# Mutating a nanobody against an Antarcticibacterium lipocalin-like protein

The nanobody covered a patch of strands and loops on its target, a lipocalin-like domain-containing protein from Antarcticibacterium. The strands presented methionine, valine, isoleucine and cysteines beside several polar residues, while the loops were largely polar or charged.

Target sequence: MVKKLLLIPVMVFLFIHSTNAQDISGSWSWNSTEGNNMFTVELIQASEDNYRGNHCSVYLQGDRIDCNDTRDDFTIVLIRKAENIFQGSIRSGYSYAVGNVQLQYLPNEDTMLFSLKSAPKGEYYMPLEARMQRN

Starting nanobody: QVKLEESGGGLVQAGRSLRLSCAASEHTDIIFVMGWFRQAPGKERESVAVINWRGNNPSYADSVKGRFTISRDNAKKTLYLQMNSLKPEDTAVYYCAAFNLRSREYESWGQGTQVTVSS

Folding the sequences together gives this model.
Amino acid sequence: MVKKLLLIPVMVFLFIHSTNAQDISGSWSWNSTEGNNMFTVELIQASEDNYRGNHCSVYLQGDRIDCNDTRDDFTIVLIRKAENIFQGSIRSGYSYAVGNVQLQYLPNEDTMLFSLKSAPKGEYYMPLEARMQRN
Amino acid sequence: QVKLEESGGGLVQAGRSLRLSCAASEHTDIIFVMGWFRQAPGKERESVAVINWRGNNPSYADSVKGRFTISRDNAKKTLYLQMNSLKPEDTAVYYCAAFNLRSREYESWGQGTQVTVSS
């Protein structure tokens, strides 16, 4: 009888840890050091390992604006590749070209490292790398 | 085309505050970015503040950072500019504008509201 009671608490601890570190849904933002460029990413969880969303860049203090130009589509598609690593694509509103992105969630800070691994081939306004804050 | 109308301008003493409003009479869901611009006599029109439709990531001209706050009420389709610690150099006609993501231009402009800051 005593042996069965010791196993239940261990299993509960393992399950609790795996569910909270992985939800990147919501709004994320970054500003350049001089504050004249801004980048926002809004993510929705489509399924357990799949996210979709939209970006909006306001560059050169509003002189260049690269965002989703329709509410019916998304510009970001992501697939979880590891616990805190997501990879996929982003489409520029200027060229409509597609770049490859990685998002890394940093749980100690509740921040997200955005990286443009392959830039869209054409005109675009988005950072090559940005440490983004949750809004 | 969205129609924009500014209000809230006037004559104010330096150091005081004003709040500008910009009402949209018609609105499309594809207008995600709006801003305030100003034009002083003898100067070119300049960007003052720009905000996306969520209102959570604004940009400001260096000359107004820390003094001006842009905000949006999407339910009321209204853009605001809170202008604190006003200076004579803030004297200008203030315009709101909406960016069209498809044409990549600020296509919709209000008529402007005069702000005059006396010393």

None of these binders was made or assayed; all structures and binding effects are predictions. Each round mutated the working design, the best so far. Numbering is sequential along each chain and follows no antibody scheme.

## Round 1: tryptophan in place of Phe99, asparagine in place of Arg104

In the binder's CDR3, Phe99 rested against target Ile65, while Arg104 lay against target Tyr94 and hydrogen-bonded to its backbone. With tryptophan and asparagine there, the modelled interaction became weaker, and the pair was dropped. Both residues still touched their partners, but the hydrogen bond vanished, and new CDR2 contacts evidently did not compensate. Neither mutation could be blamed individually.

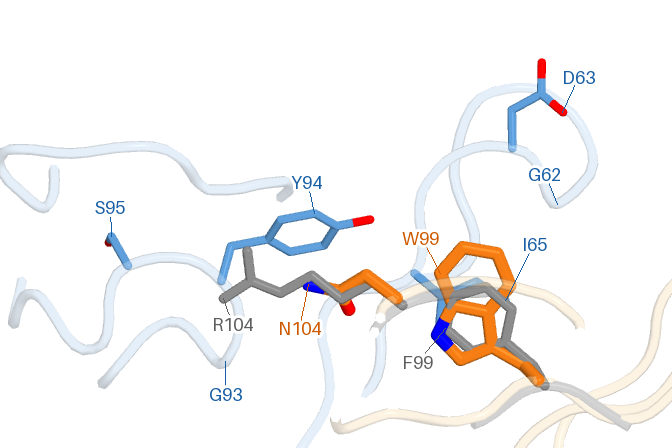
Tryptophan in place of Phe99 and asparagine in place of Arg104, with old side chains gray, new ones orange and target residues, including Ile65 and Tyr94, blue. Each close-up shows one of several predicted models, with close polar atoms joined by dashes; the text goes by what most predictions agree on, which may be fewer bonds.

## Round 2: valine in place of Arg104

Arg104, the binder's link to target Tyr94, was next changed alone, to valine. This was predicted to be severely damaging, and arginine stayed. No reliable binding arrangement emerged. A short, branched, nonpolar side chain probably suited this loop poorly.

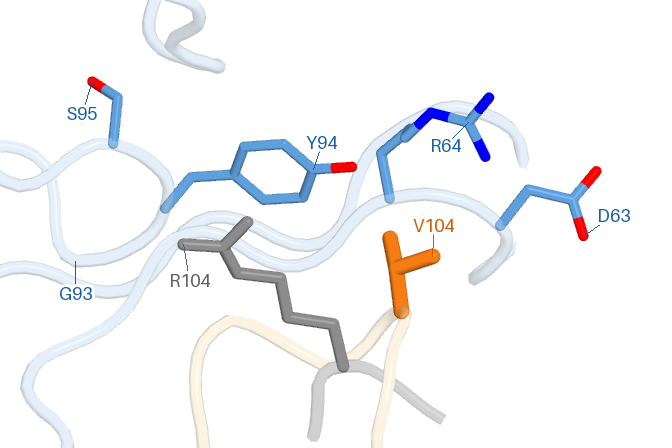
Valine in place of Arg104, with target Asp63, Arg64 and Tyr94.

## Round 3: threonine in place of Pro58

Threonine replaced CDR2's Pro58, which only grazed target Asn31 and Met38. The mutation was predicted to be tolerated, without benefit, and was not kept. Its backbone hydrogen-bonded to Asn31, and binder Ser59 bonded to target Gln61. Such bonds may merely have replaced bonds to water.

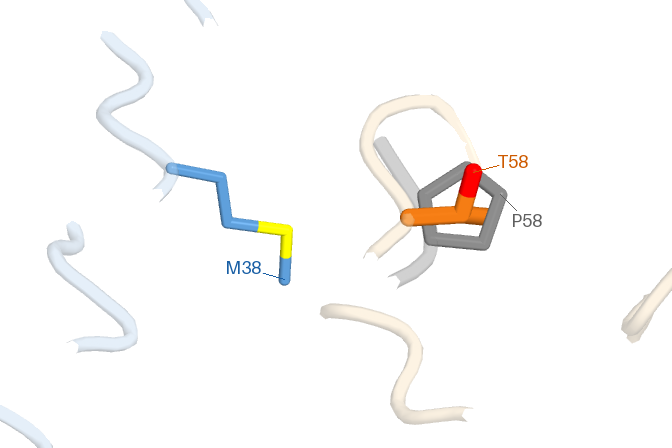
Threonine in place of Pro58, with target Met38.

## Round 4: leucine in place of Arg54

Leucine replaced Arg54 of CDR2, which leaned on target Glu42 and formed a salt bridge with it. The modelled interaction was essentially unchanged, so arginine remained. Leucine made only glancing contacts, while binder Asn52 and Asn56 gained hydrogen bonds to target Thr40 and Asn135, respectively. The salt bridge appeared dispensable.

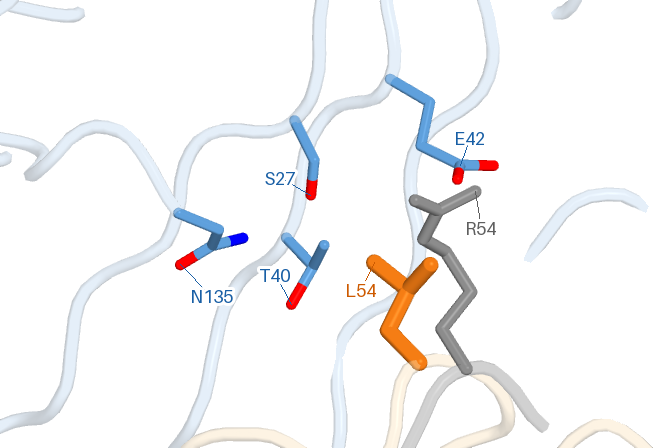
Leucine in place of Arg54, with target Thr40, Glu42 and Asn135.

## Round 5: leucine in place of Phe99

The binder's Phe99, seated against target Ile65, became leucine. The modelled interaction grew far weaker, with no dependable placement of the nanobody, and the mutation was discarded. Because leucine is also hydrophobic, the broad, flat ring itself seemed to matter.

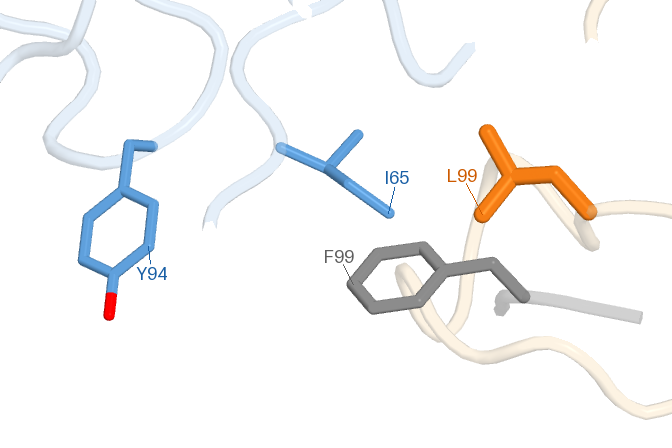
Leucine in place of Phe99, with target Ile65 and Tyr94.

## Round 6: isoleucine, threonine, phenylalanine and histidine in place of Pro58, Phe99, Leu101 and Tyr106

Of these binder residues, Pro58 skimmed target Asn31 and Met38. In CDR3, Phe99 touched target Ile65, Leu101 spanned Ile65, Cys67 and Asp69, and Tyr106 touched Gly62 and bonded to its backbone. Together the mutations were predicted to be highly damaging, and none was retained. No convincing complex resulted. Losing the ring at 99 was a plausible cause, though not an isolated one.

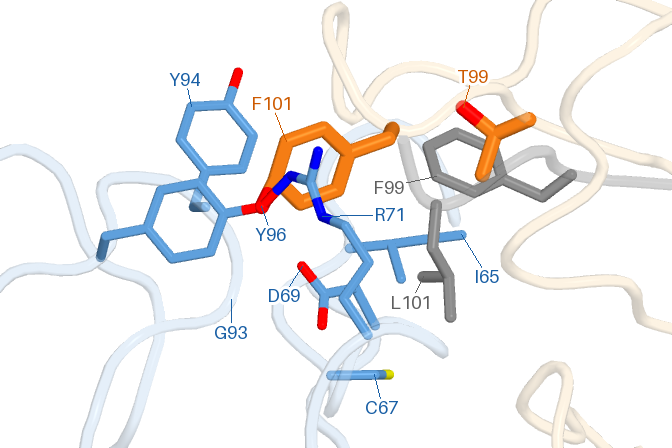
Phenylalanine in place of Leu101 and threonine in place of Phe99, with target Ile65, Cys67 and Asp69.

## Round 7: isoleucine in place of Asn52, tyrosine in place of Phe99

Isoleucine replaced CDR2's Asn52, which scarcely reached target Thr40, and tyrosine replaced Phe99 beside target Ile65. The modelled interaction became stronger, and this variant became the working design. Tyr99 preserved the Ile65 contact, while Ile52 settled against target Met38, Cys56 and Val58 as neighbouring CDR2 contacts shifted. Covering this hydrophobic strand surface probably helped, although this round alone could not separate the mutations.

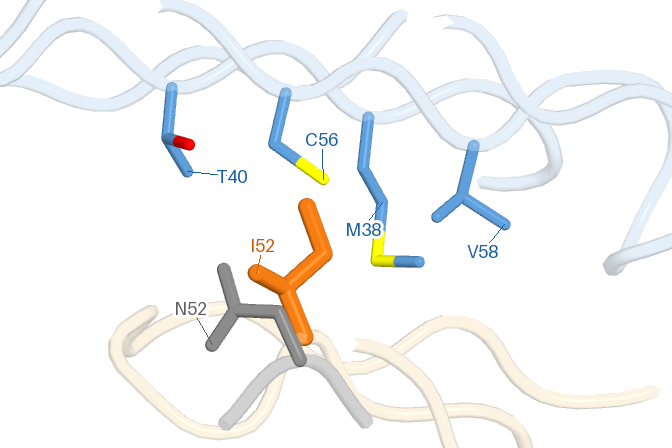
Isoleucine in place of Asn52, with target Met38, Cys56 and Val58.

## Round 8: methionine in place of Val33

Methionine replaced CDR1's Val33, which now contacted target Val58 and Ile65. The predicted damage was large, and valine was retained. The nanobody could not be placed with confidence, perhaps because a longer side chain crowded a close fit.

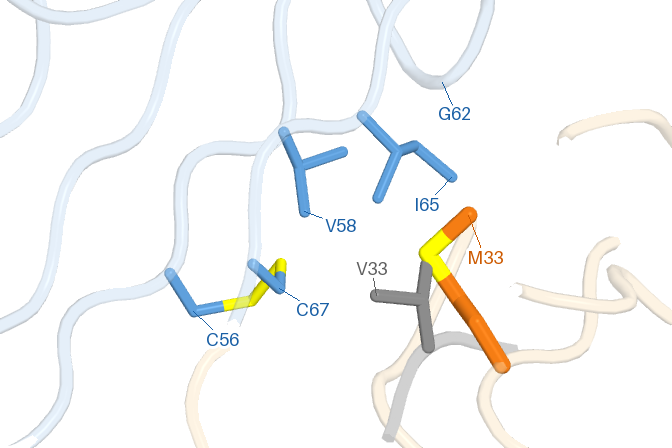
Methionine in place of Val33, with target Val58 and Ile65.

## Round 9: asparagine in place of Ser59

Ser59 of CDR2 touched target Met38 and hydrogen-bonded to the backbone of target Gly35. With asparagine there, the modelled interaction weakened, so serine stayed. Asparagine kept both contacts and also reached target Asn36 and Gln61; the contacts did not explain the loss.

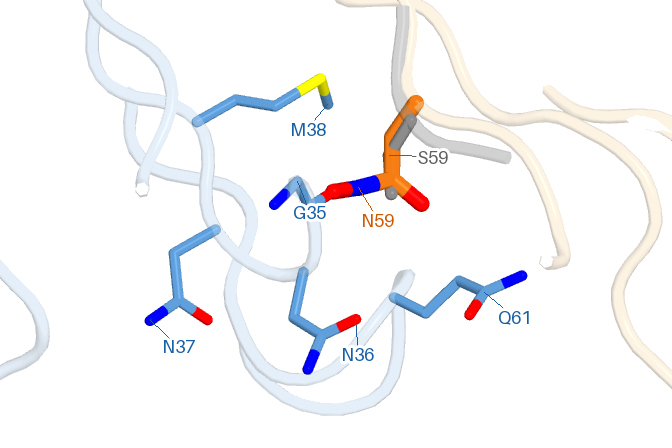
Asparagine in place of Ser59, with target Gly35, Asn36, Met38 and Gln61.

## Round 10: phenylalanine in place of Tyr99

The binder's Tyr99, against target Ile65, reverted to phenylalanine. The reversal was predicted to be neutral, and the working design kept tyrosine. Phenylalanine still met Ile65. The hydroxyl thus seemed unimportant, pointing to Ile52 as the source of the gain in round 7.

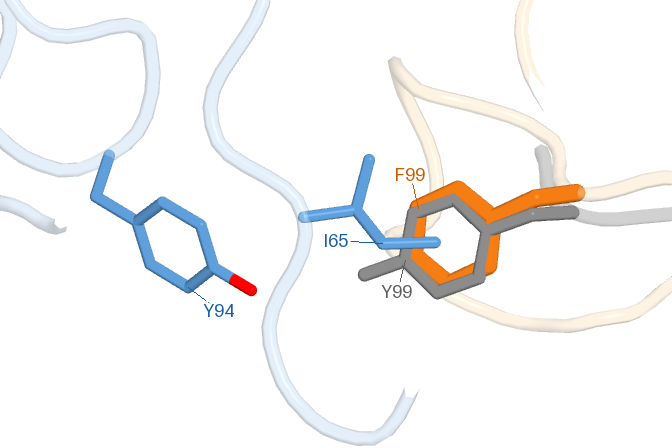
Phenylalanine in place of Tyr99, with target Ile65 and Tyr94.

## Round 11: alanine in place of Gly55

Alanine replaced Gly55, a CDR2 residue in marginal contact with target Thr40. This was predicted to be advantageous and was carried forward. Ala55 rested on Thr40, and binder Asn57 regained target Met38, although some other CDR2 contacts lapsed. The added methyl group may have filled a small gap or steadied the loop.

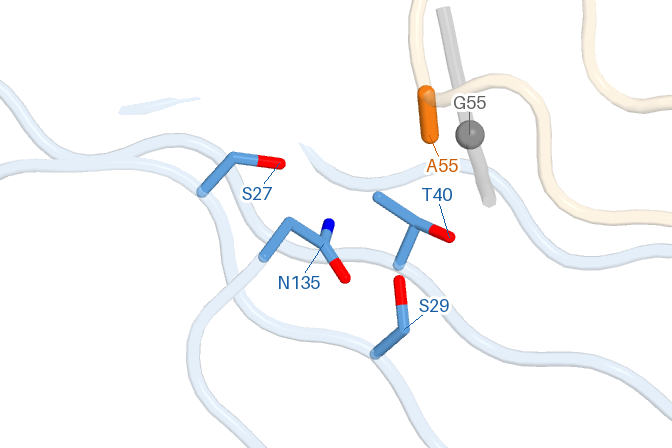
Alanine in place of Gly55, with target Ser27, Ser29 and Thr40.

## Round 12: methionine in place of Ile52, glutamate in place of Tyr99

The binder's Ile52 covered target Met38, Cys56 and Val58, and Tyr99 covered target Ile65. With methionine and glutamate substituted, the modelled interaction became much weaker, and both were rejected. No trustworthy complex was obtained. A charge beside Ile65 was probably costly, but methionine may also have contributed.

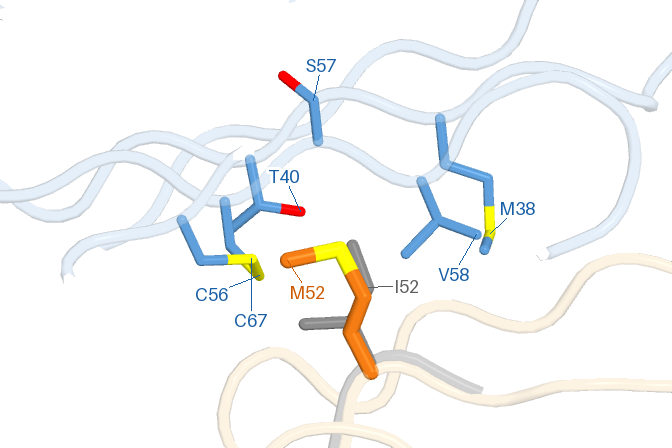
Methionine in place of Ile52, overlaid on the earlier design's pose, with target Met38, Cys56 and Val58.

## Round 13: arginine in place of Tyr99

Arginine alone replaced Tyr99, the binder's ring against target Ile65. It was predicted to be very damaging and was set aside. The binding geometry was left uncertain. A flexible, charged side chain presumably could not stand in for an aromatic face on this nonpolar surface.

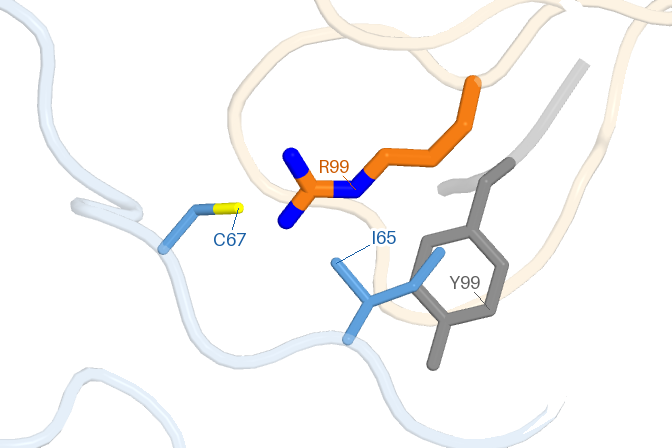
Arginine in place of Tyr99, with target Ile65 and Cys67.

## Round 14: tyrosine in place of Val33

Tyrosine replaced the binder's Val33, next to target Val58 and Ile65. The modelled interaction weakened sharply, and the working design stood. As with methionine, no credible arrangement was found, suggesting little room for bulk here.

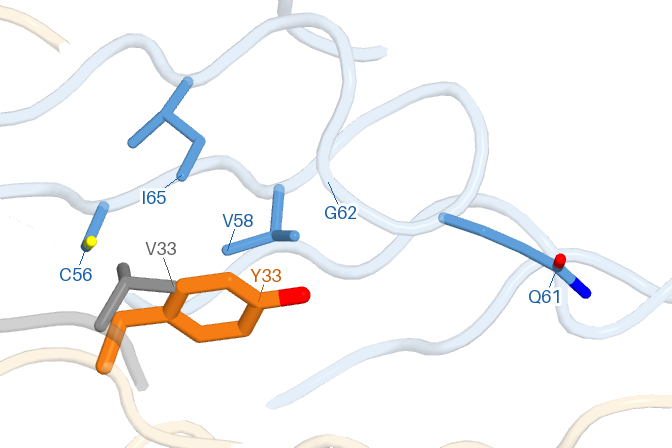
Tyrosine in place of Val33, with target Val58, Gly62 and Ile65.

## Round 15: glycine, alanine, lysine and tryptophan in place of Ile30, Pro58, Arg104 and Tyr106

In the working design, CDR1's Ile30 touched target Arg71, and the Pro58 backbone bonded to target Asn31. Arg104 and Tyr106 lay against target Tyr94 and Gly62, respectively, each bonding to its partner's backbone. The four mutations together were predicted to be advantageous and were adopted.

Trp106 kept the Gly62 bond and reached target Ile65, Ala58 kept the Asn31 bond, and Lys104 touched Tyr94 without hydrogen-bonding. Gly30 made no consistent contact. Binder Val50 regained target Met38 and Val58, while Ser59 lost its bond to target Gly35. The larger ring at 106 may have improved hydrophobic coverage, but no single mutation could be credited.

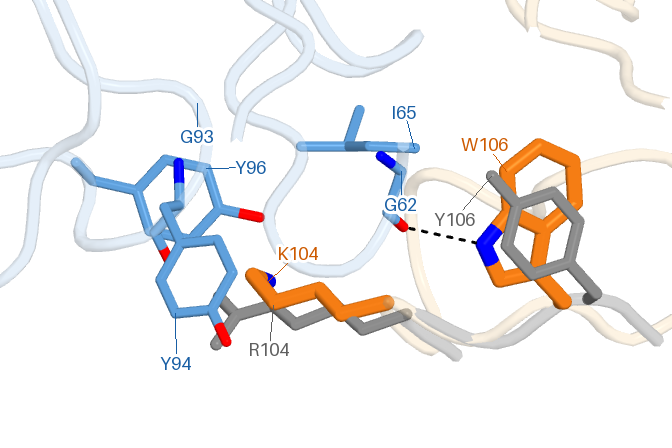
Lysine in place of Arg104 and tryptophan in place of Tyr106, with target Gly62, Ile65 and Tyr94.

## The resulting design

Round 15 gave the best design overall, with a modelled interaction far stronger than at the start. It carried Gly30, Ile52, Ala55, Ala58, Tyr99, Lys104 and Trp106.

Final sequence: QVKLEESGGGLVQAGRSLRLSCAASEHTDGIFVMGWFRQAPGKERESVAVIIWRANNASYADSVKGRFTISRDNAKKTLYLQMNSLKPEDTAVYYCAAYNLRSKEWESWGQGTQVTVSS

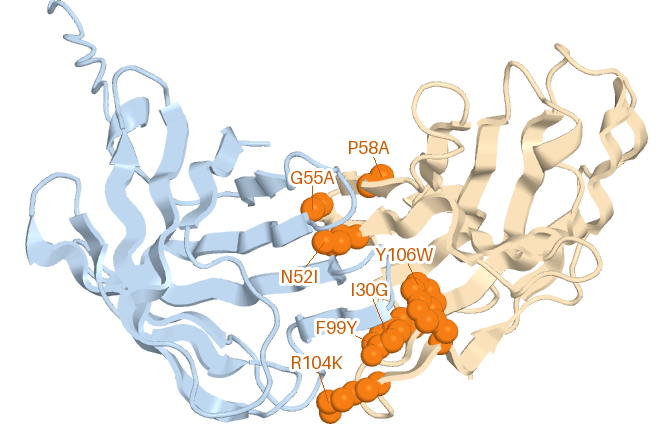
The final complex, with the target pale blue, the binder pale orange and side chains differing from the start as orange spheres.

## What the target wants from a binder

The predictions favored closely fitted hydrophobic coverage of target Met38, Cys56, Val58 and Ile65. On the binder, this meant compact valine at 33, isoleucine at 52 and phenylalanine or tyrosine at 99, with alanine at 55 against neighbouring target Thr40. Val50, Leu101 and Trp106 extended the coverage, though their separate contributions were not established.

At the target's loops, the predictions favored serine over asparagine at binder position 59, and apparently a long, positively charged side chain at 104, alongside target Tyr94. Binder Ser47, Ser59 and Tyr60 hydrogen-bonded to target Gln61 in the final model, whereas the salt bridge from Arg54, though present, seemed optional.

The predictions argued against enlarging residue 33, removing the aromatic ring at 99 or placing valine at 104. Additional polar contacts alone did not reliably improve predicted binding.